The binder covers a stretch of β-sheet on the outer-membrane lipoprotein LolB of Gammaproteobacteria, along with neighbouring loops and helical turns. Leucines and valines are plentiful here, interspersed with polar and acidic side chains.

Target sequence: MIMLFRSFAYGLLVTLLSACVQTTIEQPAVRAKKLTDATPWQARGKILVSTENERQTLRFTWSHLSEEQDRVELSDTLGLQSVTLIKDSDRYYQENNKGQRVLLTANMLEQPLADVLSSLPDDIAQLLTGAASSNRQVTSQVVRWSSSAQFATPEELRVNFGDYSLKIMIHQWDIDSGE

Starting nanobody (VHH): QVQLVETGGGLVQPGGSLRLSCTASGFIFLFLAMNWVRQAPGKGLEWLSGISASGGSTYYADSVKGRFTISRDNAKNTLYLQMNSLQPDDTAVYFCAKPQVVLAEPRPDLSAIDYWGQGTQVTVSS

This is the structural model for those sequences.
Amino acid sequence: MIMLFRSFAYGLLVTLLSACVQTTIEQPAVRAKKLTDATPWQARGKILVSTENERQTLRFTWSHLSEEQDRVELSDTLGLQSVTLIKDSDRYYQENNKGQRVLLTANMLEQPLADVLSSLPDDIAQLLTGAASSNRQVTSQVVRWSSSAQFATPEELRVNFGDYSLKIMIHQWDIDSGE
Amino acid sequence: QVQLVETGGGLVQPGGSLRLSCTASGFIFLFLAMNWVRQAPGKGLEWLSGISASGGSTYYADSVKGRFTISRDNAKNTLYLQMNSLQPDDTAVYFCAKPQVVLAEPRPDLSAIDYWGQGTQVTVSS
């Protein structure tokens, strides 16, 4: 009785721990085309931004116009306030309501984010397509890929940098195949 | 439309305390560092304190360090300044202020500020 109960309890605990620890990192479908072969594309979705004590959901639209040009619009859930961030070659800009651009430099940003900016890949679209590698400044992980897409497209990603944790949920990809 | 509305000023005796609030609208508050600035009668603007967008880093001018505490509640789009051990030299109009650049580092550089409110009067008098 006691020996059998201990063995059952141990087996149940190991099973529960295994289920809790298993984070499924899915791989893209083997036959799907790589998104890095497609330009332009647009991704739309939501980002849950978390800090130590705060959580906020934003809408986003990421427009990948070329290997050197990206536009990212972030807005509140009602779409009433937004900010637009632009990459053009090796430079980053913030755009205002009138389409005027302010050049962003590392010395403008709070310390953890200044280092993040200098560590971004040349083709920042790799952060969203799942092609980017994690480094000391930015960790990036595709949590779920589309199961039936023509292209290997992420549906959920986790990105961490500085004090920020992002859960990125993409509900729409618009991809120009050029075919 | 950007709006910054300061409240909580008033008349207080030397050694007293006040808590200022600033309610923000018209921009995504989570992305902007925030600042407190004051203007004493007949004086120029003085930067007092800054807080990072996340609230993880705070900065103070030497004149208020140890007496004033900046904080924010991003869920309420509200910035705070707790002021303790107030003295007559703290008499001023107090403004909250935002920079243009998202995730900017707060610093005593008033040229980076693109909006501030109407201000709230703080008077320290016996």
């Amino acid at each position: 009785m006691i020996m059998l109960f201990r063995s059952f309890a141990y087996g149940l605990l190991v099973t529960l721990l295994s289920a809790c620890v298993q984070t499924t990192i899915e791989q893209p479908a083997v036959r799907a085309k790589k998104l890095t072969d497609a330009t332009p594309w647009q991704a739309r979705g939501k980002i849950l931004v978390s800090t130590e004590n705060e959580r906020q959901t934003l809408r986003f639209t990421w427009s990948h116009l070329s290997e050197e040009q990206d536009r990212v619009e972030l807005s509140d859930t009602l779409g009433l306030q937004s900010v637009t961030l632009i990459k053009d070659s090796d430079r980053y800009y913030q755009e205002n309501n009138k389409g005027q651009r302010v050049l962003l430099t590392a010395n403008m940003l709070e310390q953890p984010l200044a280092d993040v900016l200098s560590s971004l890949p040349d083709d920042i679209a790799q952060l969203l397509t799942g092609a980017a590698s994690s480094n000391r400044q930015v960790t990036s992980q595709v949590v779920r890929w589309s199961s039936s897409a023509q292209f290997a497209t992420p549906e959920e990603l986790r990105v961490n940098f500085g004090d920020y944790s992002l859960k990125i949920m993409i509900h729409q990809w618009d991809i120009d195949s050029g075919e | 439309q950007v709006q910054l509305v300061e409240t909580g000023g008033g008349l207080v005796q030397p050694g007293g305390s006040l808590r200022l609030s600033c309610t923000a609208s018209g921009f995504i508050f989570l992305f902007l560092a925030m600042n407190w600035v004051r203007q004493a009668p007949g004086k120029g603007l003085e930067w007092l304190s800054g807080i990072s967008a996340s609230g993880g880093s705070t900065y103070y001018a030497d004149s208020v360090k140890g007496r004033f505490t900046i904080s924010r509640d991003n869920a309420k789009n509200t910035l705070y300044l707790q002021m303790n051990s107030l003295q007559p030299d703290d008499t001023a109009v107090y403004f909250c202020a935002k920079p243009q650049v998202v995730l900017a580092e707060p610093r005593p550089d008033l040229s980076a500020i693109d909006y501030w409110g109407q201000g709230t009067q703080v008077t320290v008098s016996s």

Each chain is numbered sequentially, without an antibody numbering scheme. All structures and outcomes here are computed, and none is measured.

At the start, the binder's CDR1 loop lies on the sheet around target Leu58, CDR2 meets target Tyr164, and CDR3 reaches from target Gln94 to Glu110. Each mutant is made from and compared with the reference, the best design so far.

## Mutant 1: V102A

V102A, in CDR3, is predicted to diminish binding sharply. Binder Val102 rests against target Gln94 and hydrogen-bonds to it through the backbone. Alanine could still form that bond, so the missing methyl groups may be the cause, but the mutant cannot be placed reliably on the target.

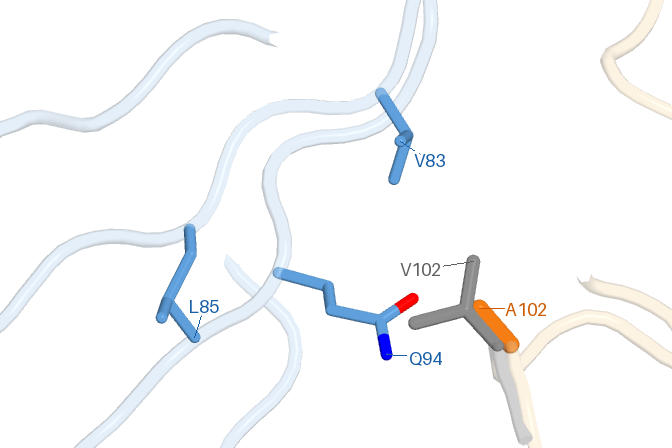
V102A near target Val83, Leu85 and Gln94, with the old side chain gray, the new one orange and the target's residues blue. Only one of the repeated predictions is pictured each time, with dashes for its possible hydrogen bonds; the description keeps to bonds found in a majority of the models.

## Mutant 2: I28L/L103I

With I28L/L103I, in CDR1 and CDR3, predicted affinity decreases greatly. Binder Ile28 lies against target Leu58 and Ser75, and binder Leu103 against target Leu113 and Tyr164. Both replacements preserve volume but shift a branch point, suggesting that shape matters. No dependable arrangement emerges, and neither can be blamed alone.

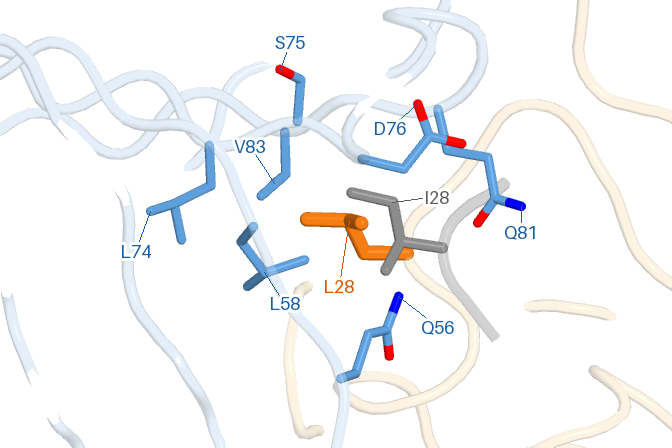
I28L beside target Leu58, Leu74 and Ser75.

## Mutant 3: V102H

V102H is predicted to destabilize the complex severely. The binder's placement again becomes uncertain. Histidine is larger and more polar than valine, so taken with alanine it suggests that the site by target Gln94 prefers a medium-sized aliphatic group.

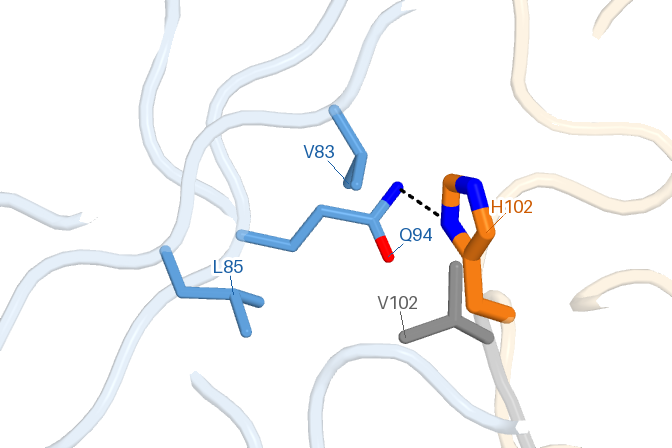
V102H beside target Val83, Leu85 and Gln94.

## Mutant 4: L30F/E105S

L30F/E105S, in CDR1 and CDR3, is predicted to boost binding greatly. Binder Leu30 touches target Val49 and Gln56, whereas Phe30 lies over target Gln56 and Leu58. Binder Ser105 keeps the backbone hydrogen bond with target Met108 but gives up the glutamate's contact with target Glu110.

Binder Val102 and Pro106 gain contacts with target Val83 and Glu110, respectively, while binder Arg107 loses its hydrogen bond to the backbone of target Asn107. A broader ring on the sheet and relief of repulsion between glutamates could each contribute. Both replacements enter the reference.

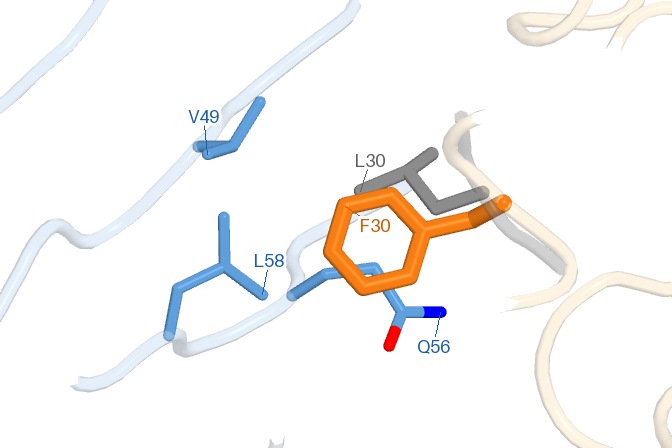
L30F beside target Val49, Gln56 and Leu58.

## Mutant 5: L103A

The L103A mutant is predicted to bind more weakly. Alanine touches target Glu110 and retains the backbone pairing with it, but cannot reach target Leu113 or Tyr164. A new backbone hydrogen bond from binder Ala53 to target Glu110 apparently does not repay the lost nonpolar contact.

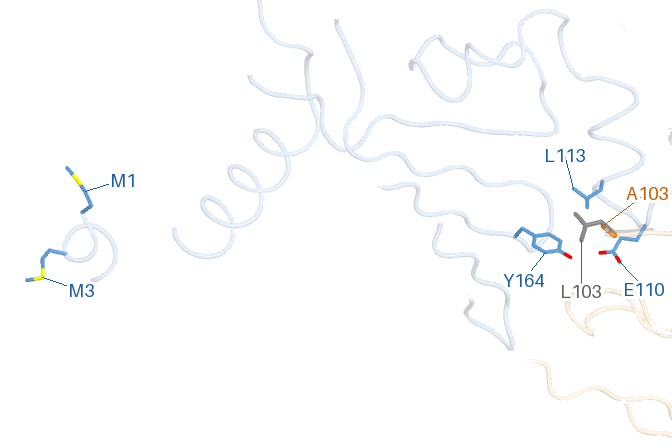
L103A near target Glu110, Leu113 and Tyr164.

## Mutant 6: L103Y/P106K

With L103Y/P106K, both in CDR3, the modelled interface deteriorates severely. Tyrosine may crowd the leucine's place by target Leu113 and Tyr164, while lysine removes a loop-stiffening proline that rests on target Glu110. Without a trustworthy structure for the mutant complex, both explanations remain tentative.

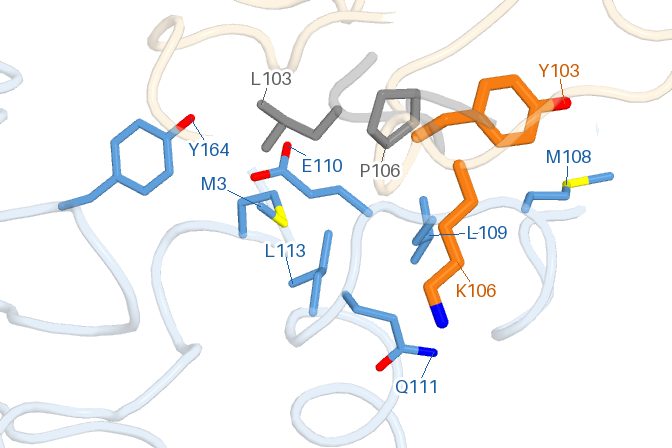
L103Y/P106K laid onto the reference's pose, near target Glu110, Leu113 and Tyr164.

## Mutant 7: V102L

Predicted affinity decreases with V102L. Leucine keeps the contact with target Val83 and the backbone hydrogen bond to target Gln94, but no longer nestles against that glutamine. CDR1 also shifts, with binder Phe30 leaving target Leu58. Valine's compact branching seems to fit better than a longer side chain.

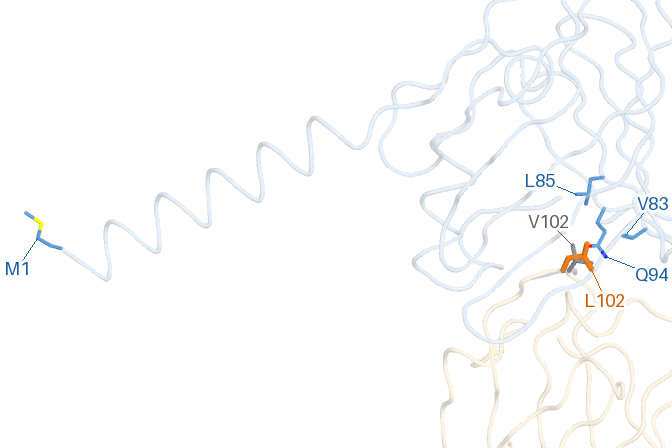
V102L near target Val83, Leu85 and Gln94.

## Mutant 8: F30L/A104V

F30L/A104V, in CDR1 and CDR3, is predicted to diminish binding sharply. Binder Leu30 meets target Val49 in place of Gln56 and Leu58. Binder Val104 presses on target Met108, which alanine only grazes. The result agrees with mutant 4 in favouring phenylalanine at binder position 30, although neither mutant isolates it.

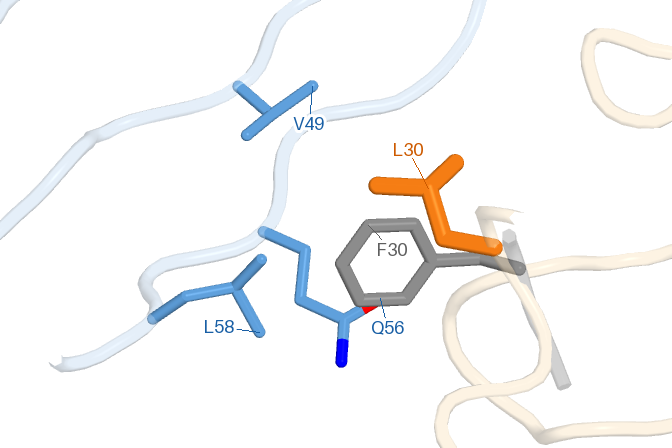
F30L beside target Val49, Gln56 and Leu58.

## Mutant 9: S54L/L103R

S54L/L103R, in CDR2 and CDR3, is predicted to destabilize the complex greatly. Binder Leu54 still touches target Thr51 and Tyr164, but the backbone hydrogen bond to that tyrosine disappears. Binder Arg103 forms a salt bridge with target Glu110 and stays against target Leu113 while leaving Tyr164. The ion pair may be too little to offset a looser hold on the tyrosine and the cost of desolvating charges.

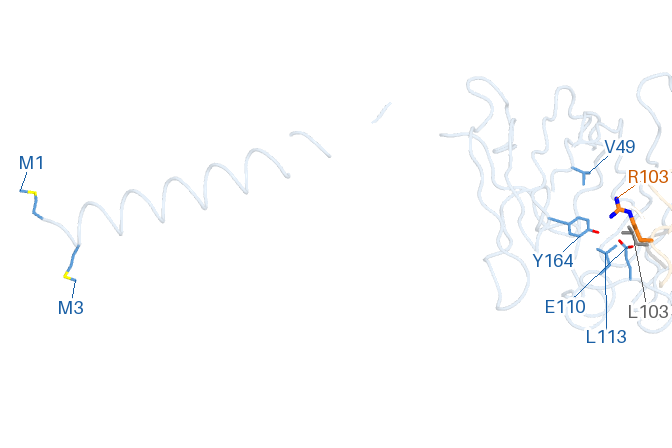
L103R among target Glu110, Leu113 and Tyr164.

## Mutant 10: I28V

The I28V mutant is predicted to bind far more weakly. Binder Ile28 spans target Leu58, Ser75, Gln81 and Ser82, whereas valine reaches only Gln81 and Ser82. Binder Phe30 and Phe31 also lose sheet contacts, so removing one carbon seems to unsettle much of CDR1.

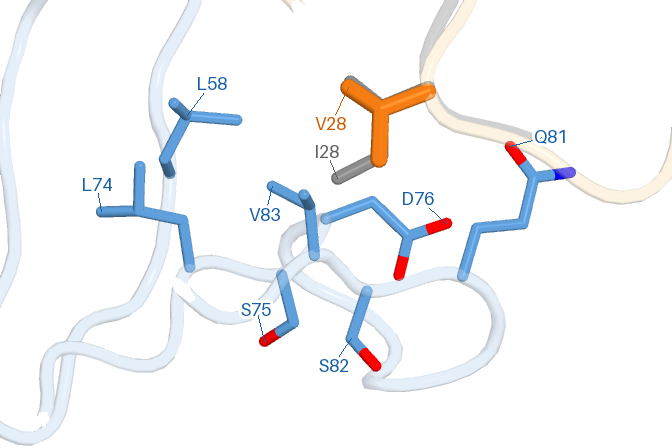
I28V near target Leu58, Ser75, Gln81 and Ser82.

## Mutant 11: I28T

With I28T, predicted affinity decreases steeply. Threonine holds none of the isoleucine's contacts steadily, and binder Phe27 instead meets target Leu58, Asp76 and Gln81. Binder Phe30 and Phe31 again lose contacts. A short, polar side chain appears unable to anchor the loop.

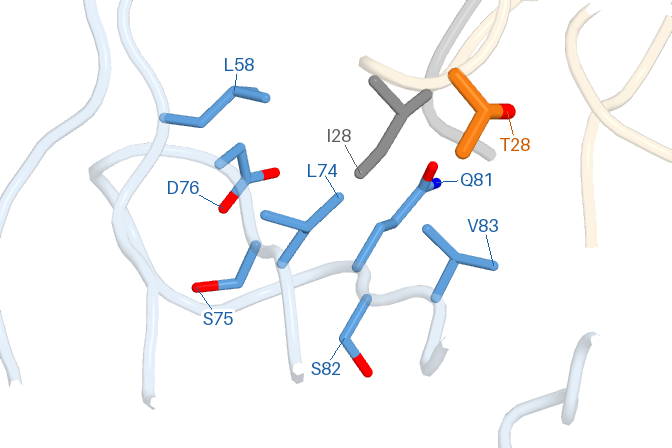
I28T near target Leu58, Ser75, Asp76 and Gln81.

## Mutant 12: I28L/A53G

The modelled interface deteriorates with I28L/A53G, in CDR1 and CDR2. Binder Leu28 keeps target Gln81 and Ser82 but trades Leu58 and Ser75 for Asp76 and Val83. Binder Gly53 loses alanine's faint contact with target Glu110 and Tyr164. Either the displaced leucine or a more flexible CDR2 could be responsible.

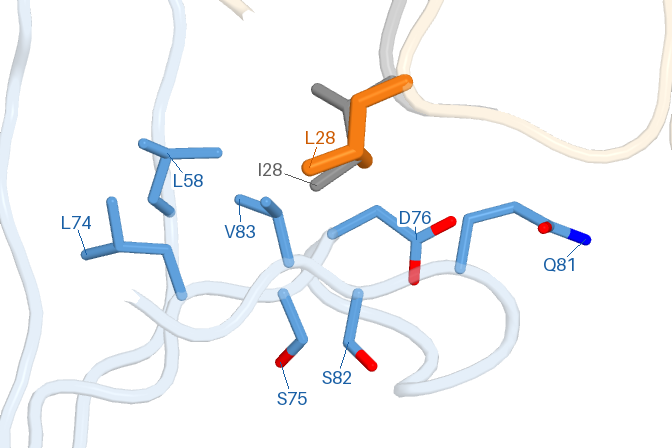
I28L among target Leu58, Asp76, Gln81 and Val83.

## Mutant 13: F31L

With F31L, in CDR1, predicted affinity increases. Binder Phe31 touches target Leu58, Leu74 and Val83, while leucine keeps only Leu58. Target Glu110 now meets the side of binder Leu103 in place of Pro106. These contacts do not explain the gain, though a smaller side chain might sit with less strain. F31L joins the reference.

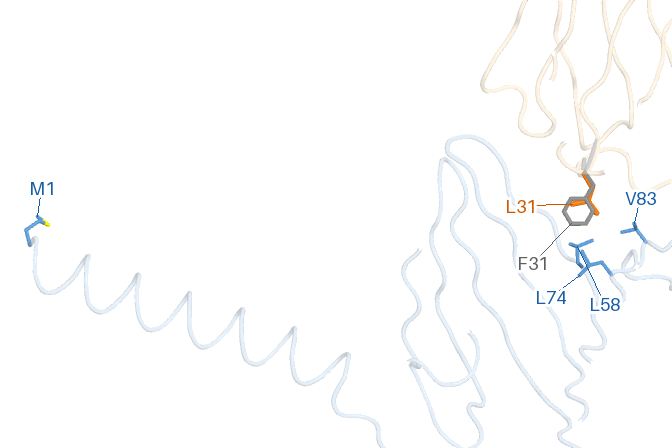
F31L beside target Leu58, Leu74 and Val83.

## Mutant 14: G26T/V101N

G26T/V101N, in CDR1 and CDR3, is predicted to diminish binding greatly. Binder position 26 still skims target Gln81, and binder Asn101 sets a polar amide against target Leu104, where valine offers hydrocarbon. Binder Ile28 loses target Leu58, Ser75 and Gln81 as its neighbour Phe27 moves onto the sheet. Losing glycine may reshape CDR1, but that effect cannot be separated from the polarity mismatch.

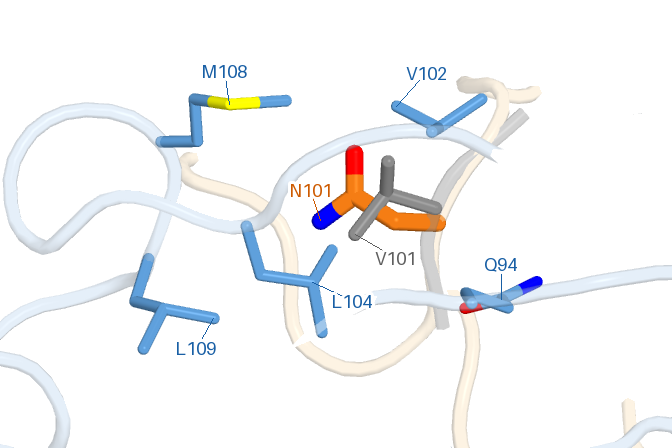
V101N near target Val102, Leu104 and Met108.

## Mutant 15: A104P/S105T

The CDR3 mutant A104P/S105T is predicted to bind much more weakly. Binder Pro104, like alanine, only brushes target Met108 through Glu110. Binder Thr105 keeps the backbone bond with target Met108 and adds packing there. The contacts leave the loss unexplained, although both replacements restrict the backbone and could strain the loop.

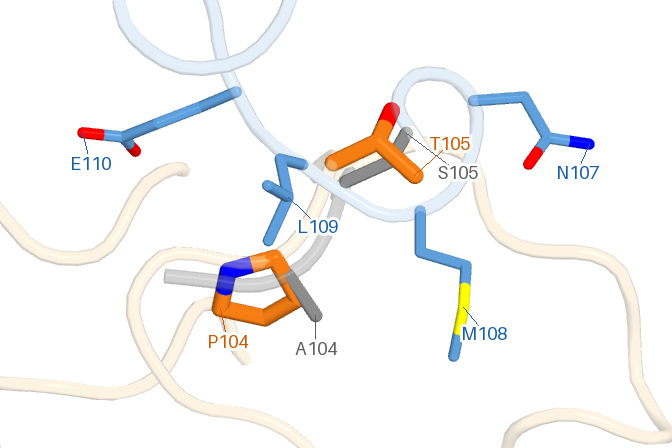
A104P/S105T alongside target Met108, Leu109 and Glu110.

## Mutant 16: S52N/S105A

S52N/S105A, in CDR2 and CDR3, leaves predicted affinity essentially unchanged. Binder Asn52 stays peripheral, grazing target Glu110 and now Asp163. Binder Ala105 preserves the backbone bond with target Met108 and touches target Glu110, suggesting that the serine hydroxyl is dispensable. Neither replacement is carried forward.

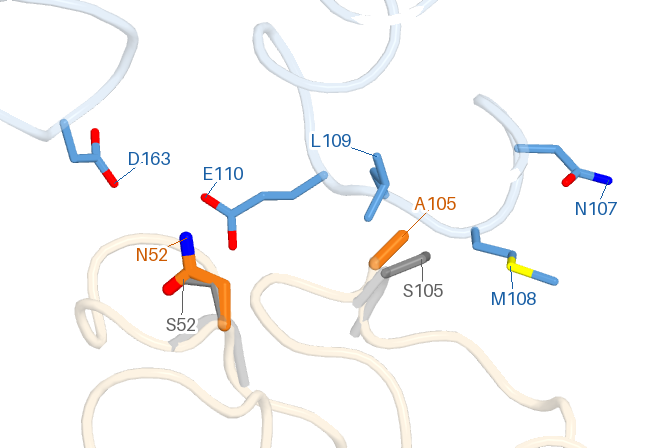
S52N/S105A near target Met108, Glu110 and Asp163.

## The resulting design

The best design carries L30F/F31L/E105S and is predicted to bind far more tightly than the start, with a confidently modelled interface.

Final sequence: QVQLVETGGGLVQPGGSLRLSCTASGFIFFLLAMNWVRQAPGKGLEWLSGISASGGSTYYADSVKGRFTISRDNAKNTLYLQMNSLQPDDTAVYFCAKPQVVLASPRPDLSAIDYWGQGTQVTVSS

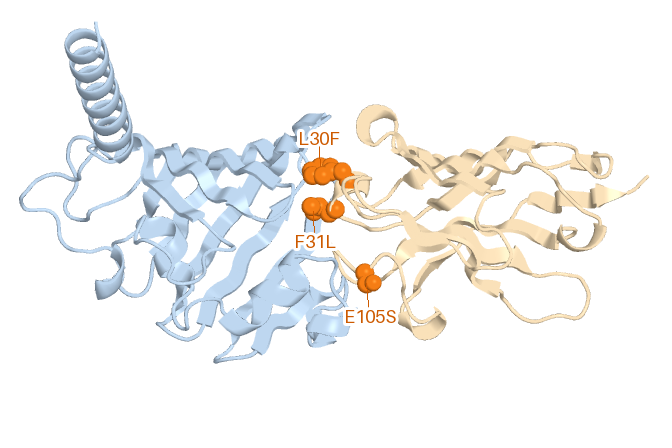
The final complex, with the target pale blue, the binder pale orange and the side chains that differ from the start as orange spheres.

In CDR1, the predictions favour a nonpolar cluster of Ile28, Phe30 and Leu31 around target Leu58. Isoleucine is strongly preferred to valine or threonine at 28, and leucine is preferred to phenylalanine at 31. Support for the ring at 30 comes only from paired replacements.

In CDR3, they favour Val102 against target Val83 and Gln94, Leu103 against target Leu113 and Tyr164, and probably a nonpolar Val101 against target Leu104. Backbone hydrogen bonds to target Gln94, Met108 and Glu110 hold this loop in place. A small, uncharged residue appears to suit binder position 105, as serine appears to suit binder position 54 beside target Tyr164.

The predictions argue against shrinking the binder's anchors at 28, 102 and 103 or enlarging 102, and less directly against bulky or charged residues at 103 and a stiffer backbone at 104 and 105. Overall, they favour closely fitting hydrophobic side chains over added bulk or extra contacts.